Scientist: The design is an antibody Fv against a transcriptional regulator.

The target sequence is: MGDSSISAFPLHRRRKLVEGIARVLESKNGEDANAFWRSTVKTILVQLSQLGIAPGLAEQEIGTLLRAILADIATRSAKVEQ

The starting design is: VH: QVQLQQSGAELVKPGASVKLSCKASGYAFNYFFIYWVKQRPGQGLEWIGEIVPFLGLANFNEKFKSKATLTVDKSSSTAYMQLSSLTSEDSAVYYCTRDGKRDYWGQGTLVTVSA VL: DIQMTQSPASLSVSVGETVTITCRASENIGSNLAWYQQKQGKSPQLLVYAASNLADGVPSRFSGSGSGTQYSLKINSLQSEDFGSYYCQHNGYPPSTFGGGTKLEIK

Predicted structure:
């Protein structure tokens, strides 16, 4: 696994990873944000597979990671639906 | 205070489609999954699918992938579920609910499919 | 998909009794399990999230426990307002699944 490899699991606890993805996502809208997330998931799943992580556990981690990312964005947005 | 207000009861014919709405207020609509639950009379709960508005990302129970379509309107903070090719098996109450530590459920929408 | 086997399907009990409802997952769900109460004619309401955390406003006579594939909801000193239906839910990753439910009736 090279320098871009995932060296720690669970991913949602990697603060730099969560914040890094969050800052990219929050700068994007609609379809651009969705496309970025799909590409990110594809990359992460390849790396988790290379680490021997079972597909079900990898899917669980992707869901938990996304929720951590969205929580980070929501906290900094500080907006409640009006 | 968080609220999920669902559209009113529907009486529809077999083969038709129906679009149910779930208007959210009191929280950051874009960043929380909303999911939909089916309950037939006298029966248990079935998870249909979920959507997060920020991404437009939807996930479905395989049983409902060809039955249900989930969309959102971020400007009105409203989630929608369209049910297609209705049969009597689709007669049920449908709930929307928000993902999180606190549960917020809509009041439910009764769909009755009758010839 | 994860299958949730909930038991019993129904119970007939008296006020003041202690009740335990169980839920078994077809695979390890990592404590990603919720419990709901549904009273007749009403929407479900969250009792427990993450297997053991009481939702806000839920009386302390309710408790959730378990890990891995085995989970339980316990109601101590049953009250008249506790009658209704109870459901477990796996919500760790999609698709989410509910148990078949437990109908709790007055004896």
């Amino acid at each position: 696994m090279g320098d871009s490899s995932i060296s720690a699991f669970p991913l949602h606890r990697r603060r730099k990873l969560v914040e890094g993805i969050a800052r990219v996502l929050e700068s994007k809208n609609g379809e651009d944000a969705n496309a970025f997330w799909r590409s990110t998931v594809k990359t992460i799943l390849v790396q988790l597979s290379q680490l021997g992580i079972a597909p079900g556990l990898a899917e669980q981690e992707i869901g938990t990671l996304l929720r951590a990312i969205l929580a980070d964005i929501a906290t900094r947005s500080a907006k409640v639906e009006q | 205070q968080v609220q999920l207000q669902q559209s009113g009861a529907e009486l529809v014919k077999p083969g038709a489609s129906v679009k149910l709405s779930c208007k959210a207020s009191g929280y950051a609509f874009n960043y929380f999954f909303i999911y939909w639950v089916k309950q037939r009379p006298g029966q248990g709960l079935e998870w249909i699918g979920e959507i997060v508005p920020f991404l437009g990302l939807a996930n479905f129970n395989e049983k409902f992938k060809s039955k249900a379509t989930l969309t959102v309107d971020k400007s009105s903070s409203t989630a929608y579920m369209q049910l297609s090719s209705l049969t009597s098996e689709d007669s049920a109450v449908y709930y929307c609910t928000r993902d999180g530590k606190r549960d917020y459920w809509g009041q439910g929408t009764l769909v009755t499919v009758s010839a | 998909d994860i299958q949730m086997t909930q038991s019993p399907a129904s119970l007939s009990v008296s006020v003041g009794e202690t009740v335990t409802i169980t839920c078994r997952a077809s695979e390890n769900i990592g404590s990603n399990l919720a419990w709901y109460q549904q009273k007749q004619g009403k929407s479900p309401q969250l009792l427990v999230y993450a297997a053991s955390n009481l939702a806000d406003g839920v009386p302390s006579r309710f408790s959730g426990s378990g890990s891995g594939t085995q989970y339980s909801l316990k109601i101590n000193s049953l009250q008249s307002e506790d009658f209704g239906s109870y459901y477990c839910q796996h919500n760790g990753y999609p698709p989410s699944t509910f148990g078949g439910g437990t109908k709790l009736e007055i004896k």

How does it sit?

Colleague: It lies against a mostly helical surface. These structures and outcomes come from a prediction model, not measurement, and real binding may differ. Numbering runs sequentially along each chain, and residues without a VH or VL label are the target's.

VH Tyr31, Phe33 and Val52 cover a helix from Leu66 to Ala74, where Arg67 forms salt bridges with VH Glu50 and Asp99. VH Phe54 and Leu55 rest on a neighboring hydrophobic patch, while VL Tyr93 meets Glu59 and Gln60.

Scientist: The first step is VH A28N+F54K+K101L. VH Ala28 grazes Glu81, VH Phe54 lies against Leu25 and Ala33, and VH Lys101 has no lasting contact. What happens?

Colleague: It is predicted to bind much worse. No reliable pose emerges, and the three substitutions cannot be judged separately.

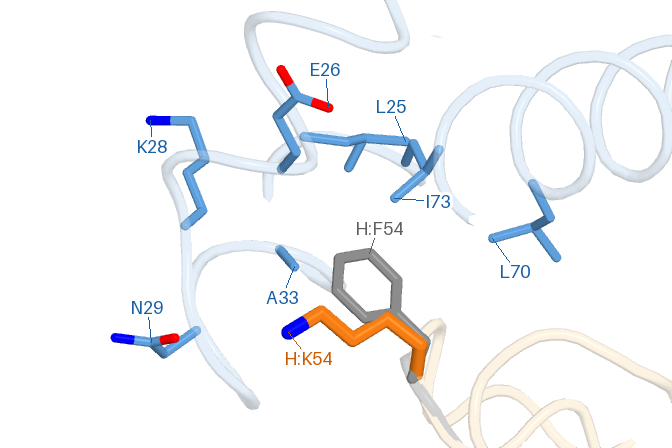
VH F54K, overlaid on the parent pose near Leu25 and Ala33, with the old side chain gray, the new orange and target residues blue. Each close-up shows one of several predicted models, with close polar atoms joined by dashes; the text follows the consensus of the predictions, so the two can differ.

Scientist: What about VH E50D, at the glutamate paired with Arg67?

Colleague: A large predicted loss, with no dependable pose. Aspartate keeps the charge but is one carbon shorter, so the salt bridge probably needs glutamate's reach.

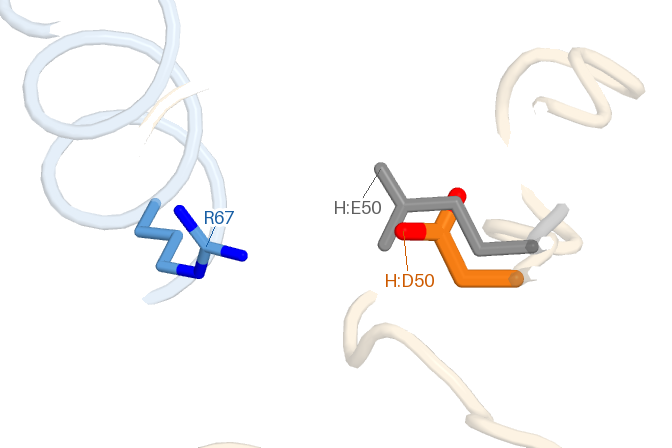
VH E50D beside Arg67.

Scientist: VL Asn32 has no stable contact with the target. How does VL N32W fare?

Colleague: It is predicted to be strongly deleterious. The complex cannot be placed confidently, perhaps because the bulky indole does not fit here.

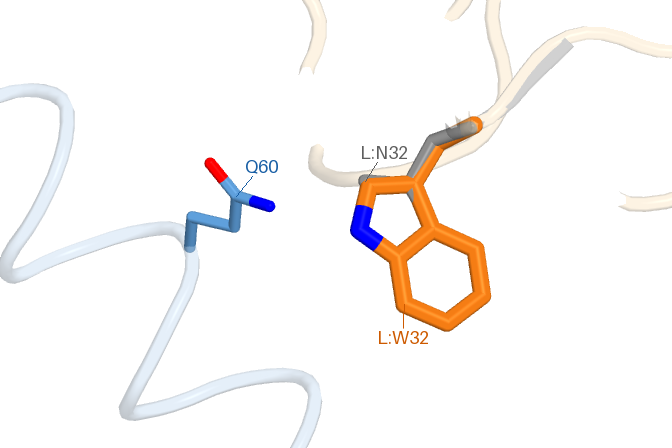
VL N32W, overlaid on the parent pose near Gln60.

Scientist: And VH F33W, where phenylalanine sits against Leu66 and Arg67?

Colleague: That is predicted to bind worse. Tryptophan keeps both contacts and adds Leu70, but the pose shifts and VH Asp99 loses its salt bridge to Arg67. The larger ring seems to fit only by displacing the antibody.

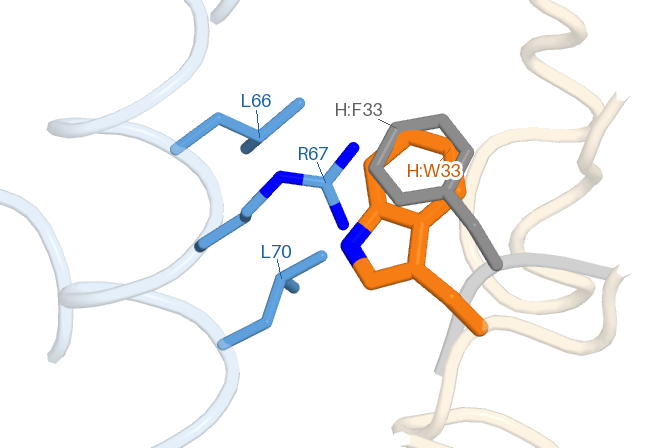
VH F33W with Leu66, Arg67 and Leu70.

Scientist: Take VH L55D+L57I. VH Leu55 contacts Ala33, Trp37 and Leu66 and has a backbone hydrogen bond with Asn34. VH Leu57 only brushes Asn34, Trp37 and Leu66.

Colleague: The pair brings a large predicted loss and no convincing pose. Burying a carboxylate in a hydrophobic patch is a likely cause, though the isoleucine may contribute.

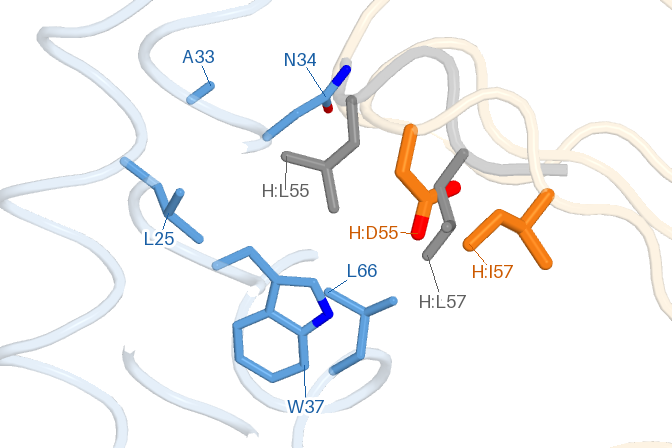
VH L55D+L57I near Ala33, Asn34, Trp37 and Leu66.

Scientist: VL Y93F removes the hydroxyl from the ring against Glu59 and Gln60. Does that matter?

Colleague: It is predicted to be neutral. Phenylalanine retains Gln60 but not Glu59, suggesting the hydroxyl adds little in this setting. The starting design remains the parent sequence.

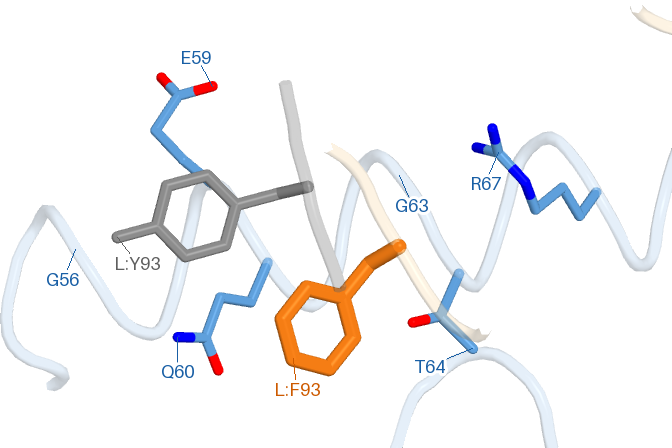
VL Y93F near Glu59 and Gln60.

Scientist: Next is VH F54K with VL G30N+N32Y. VH Phe54 touches Leu25 and Ala33, while neither VL Gly30 nor VL Asn32 engages the target steadily.

Colleague: This is predicted to bind better and becomes the parent sequence. VH Lys54 hydrogen-bonds to the backbone of Leu25, Glu26 and Lys28 and lies against Leu25 and Leu70. VL Asn30 touches and hydrogen-bonds to Gln60, VL Tyr32 meets Thr64, and VH Leu55 gains Leu25.

Lysine plausibly suits the exposed carbonyls at a helix end, but the credit cannot be divided. Evidently it was not bound to fail in the first step, where its partners differed.

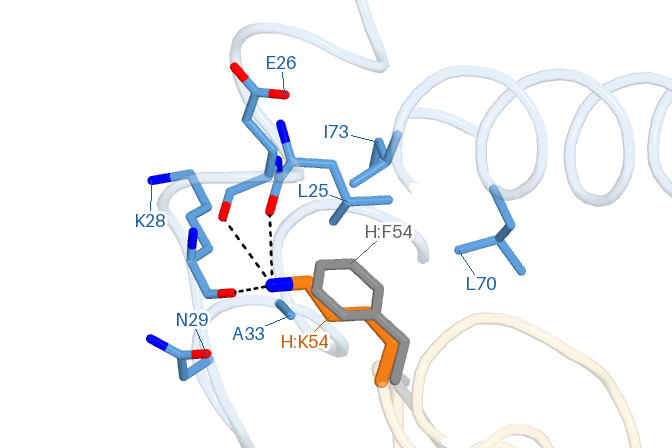
VH F54K beside Leu25, Glu26, Lys28 and Leu70.

Scientist: What of VH Y31E+F33W with VL G92S? VH Tyr31 now covers Leu70, Ile73 and Ala74, VH Phe33 covers Leu66 and Arg67, and VL Gly92 skims Gln60 and Thr64.

Colleague: The prediction is for much worse binding, without a trustworthy pose. The tryptophan was already unfavorable alone, and glutamate probably suits that nonpolar stretch poorly. The serine's part is unknown.

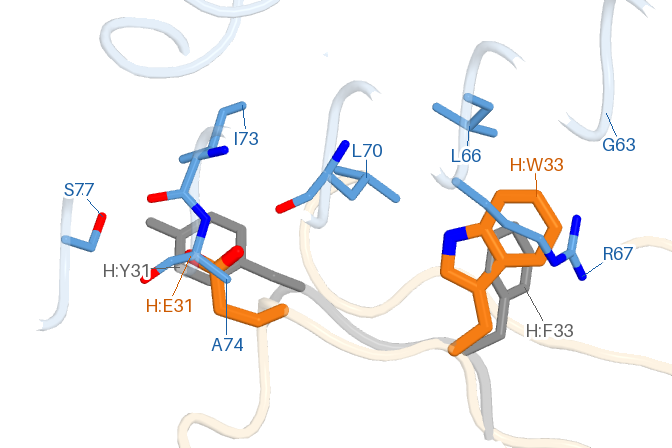
VH Y31E+F33W, overlaid on the parent pose near Leu66, Arg67, Leu70 and Ile73.

Scientist: How about VH F32H+D103T? VH Phe32 hardly reaches Ala74, and VH Asp103 has no regular contact.

Colleague: A predicted gain, and both are carried forward. VH His32 settles against Ala74, while VH Thr103 stays off the target. VH Phe33 gains Leu70, VL Glu27 hydrogen-bonds to Gln60, and VL Tyr93 reaches Gly63. Meanwhile VH Tyr31 and Lys54 lose Leu70, and the lysine gives up its bond to Glu26. Either substitution might drive this small rearrangement.

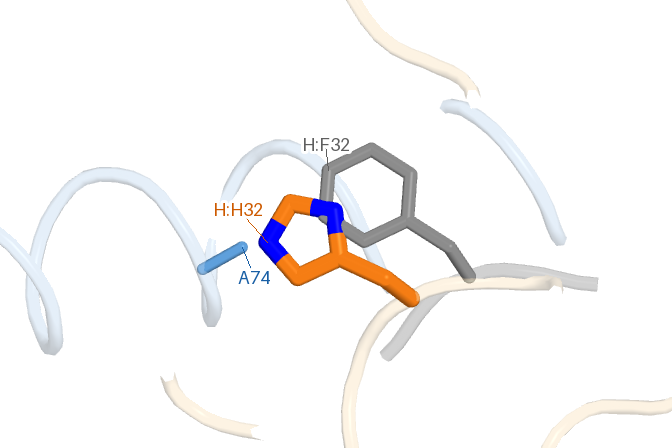
VH F32H beside Ala74.

Scientist: In this parent, VH Asp99 no longer contacts the target steadily. What does VH D99A do?

Colleague: Predicted binding is about unchanged, so aspartate stays. Alanine makes no stable contact either, though VL Tyr32 picks up Gly2. VH Glu50 appears to be a sufficient partner for Arg67.

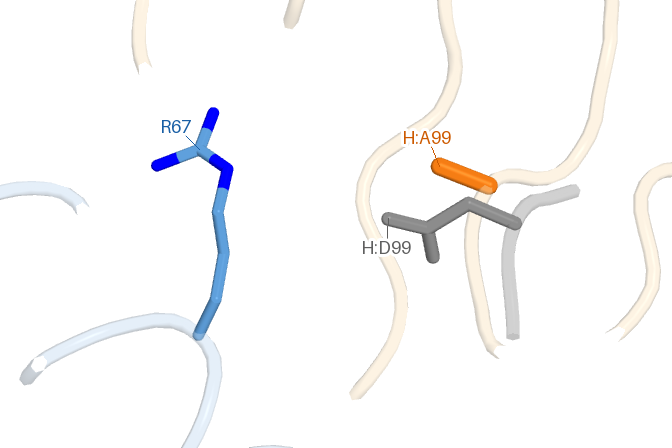
VH D99A near Arg67.

Scientist: And VH K101E, reversing the charge of a residue with no persistent contact?

Colleague: It is predicted to be beneficial and joins the parent sequence. The glutamate has no steady contact either, so contacts do not explain the gain. A longer-range electrostatic effect is possible.

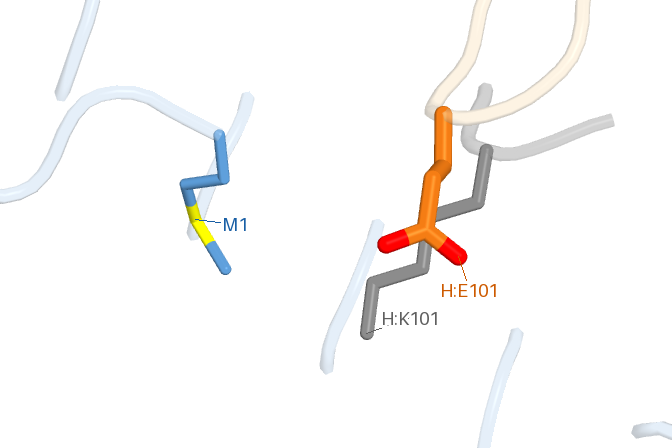
VH K101E near Met1.

Scientist: Consider VH Y31W with VL G92N. VH Tyr31 rests on Ile73, and VL Gly92 lightly touches Gly63, Thr64 and Arg67.

Colleague: Together they are predicted to bind far worse. VH Trp31 spreads over Leu25, Glu26, Leu70, Ile73 and Ala74, while VL Asn92 just grazes Thr64. VH Lys54 loses its packing and backbone bond with Leu25 and bonds to Asn29 instead, and VL Asn30 loses a contact with Ile6. Tryptophan may crowd the lysine out, though replacing the glycine could also hurt.

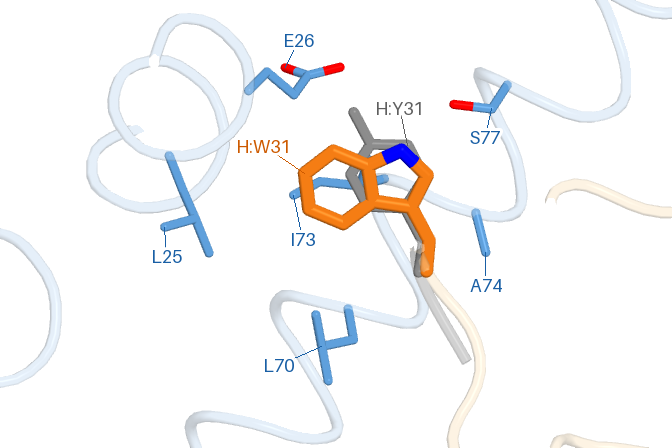
VH Y31W among Leu25, Glu26, Leu70, Ile73 and Ala74.

Scientist: VL Tyr32 currently lies against Gly2 and Thr64. What follows from VL Y32V?

Colleague: A predicted loss. Valine makes no lasting contact, and the VL Glu27 bond to Gln60 disappears, as do VL Asn30's contact with Ile6 and VL Tyr93's with Gly63. Tyrosine seems to span a gap that valine cannot, without the bulk of the earlier tryptophan.

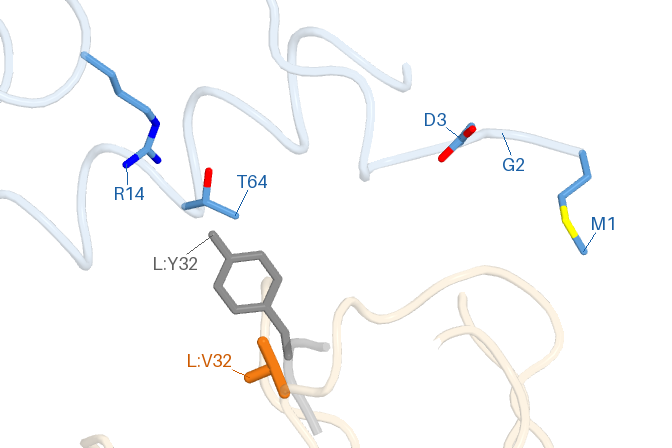
VL Y32V near Gly2 and Thr64.

Scientist: What about VL Y93Q? That tyrosine now hydrogen-bonds to Gln60 and lies along Gln60, Gly63 and Thr64.

Colleague: It is predicted to be strongly deleterious. Glutamine still bonds to Gln60 and touches it and Glu59, but leaves Gly63 and Thr64. The pose moves: VH Asp99 regains Arg67 and VH Tyr31 and Lys54 regain Leu70, while VH Phe33 loses Leu70 and VL Glu27 loses Gln60. Since phenylalanine was tolerated earlier, the ring probably matters more than the hydrogen bond.

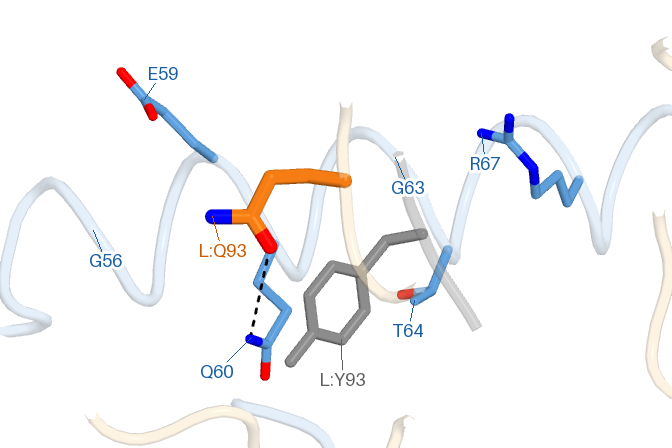
VL Y93Q beside Glu59, Gln60, Gly63 and Thr64.

Scientist: And VH H32Y with VL N91D+Y93F? VH His32 touches Ala74, VL Asn91 has no steady partner, and VL Tyr93 holds Gln60, Gly63 and Thr64.

Colleague: The result is a large predicted loss. VH Tyr32 keeps Ala74, VL Asp91 finds no partner, and VL Phe93 keeps Gln60 and Thr64 but loses Gly63 and the hydrogen bond. Leu70 passes from VH Phe33 to VH Lys54, and VH Asp99 pairs with Arg67 again. VL Y93F was neutral alone in an earlier parent, so the other substitutions or the changed surroundings may be responsible.

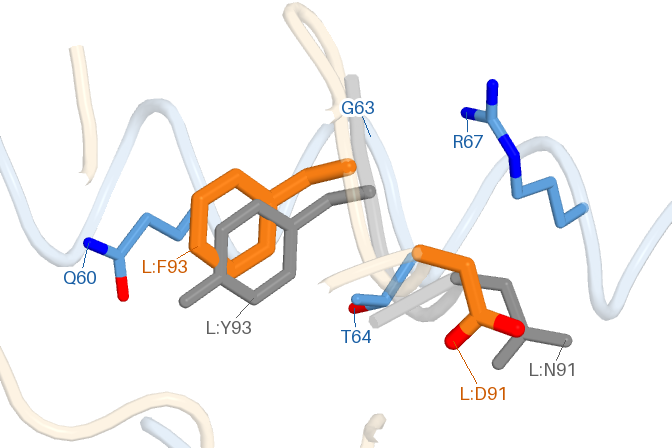
VL N91D+Y93F near Gln60, Gly63, Thr64 and Arg67.

Scientist: Which design comes out best overall?

Colleague: The one carrying VH F32H+F54K+K101E+D103T and VL G30N+N32Y. It is predicted to bind far better than the starting design, with a confidently modelled interface.

Its sequence is: VH: QVQLQQSGAELVKPGASVKLSCKASGYAFNYHFIYWVKQRPGQGLEWIGEIVPKLGLANFNEKFKSKATLTVDKSSSTAYMQLSSLTSEDSAVYYCTRDGERTYWGQGTLVTVSA VL: DIQMTQSPASLSVSVGETVTITCRASENINSYLAWYQQKQGKSPQLLVYAASNLADGVPSRFSGSGSGTQYSLKINSLQSEDFGSYYCQHNGYPPSTFGGGTKLEIK

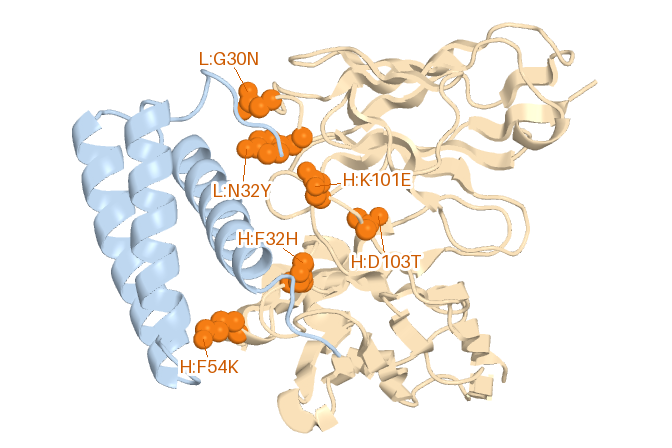
The final complex, with the target pale blue, the binder pale orange and side chains that differ from the start as orange spheres.

Scientist: So what does this target want from a binder?

Colleague: The predictions favor a full-length glutamate at VH 50 for Arg67, phenylalanine at VH 33 over Leu66, Arg67 and Leu70, and valine at VH 52 against Leu70. VH Leu55 covers the hydrophobic patch around Trp37, and VH Tyr31 and His32 meet Ile73 and Ala74. Lysine at VH 54, favored as part of a combination, bonds to the backbone of Leu25 and Lys28.

On VL, they favor an aromatic ring at 93 along Gln60, Gly63 and Thr64, and tyrosine at 32 against Gly2 and Thr64, supported by VL Glu27 at Gln60 and VL Asn30 at Ile6. Glutamate is preferred to lysine at VH 101, despite lacking a steady contact.

They argue against shortening VH Glu50, removing either of those VL rings, or putting tryptophan at VH 33 or VL 32. Acids at VH 31 or 55, tryptophan at VH 31 and replacements for VL Gly92 also look unfavorable, though they appear only in combinations. Extra contacts do not guarantee a predicted gain when they disturb the surrounding fit.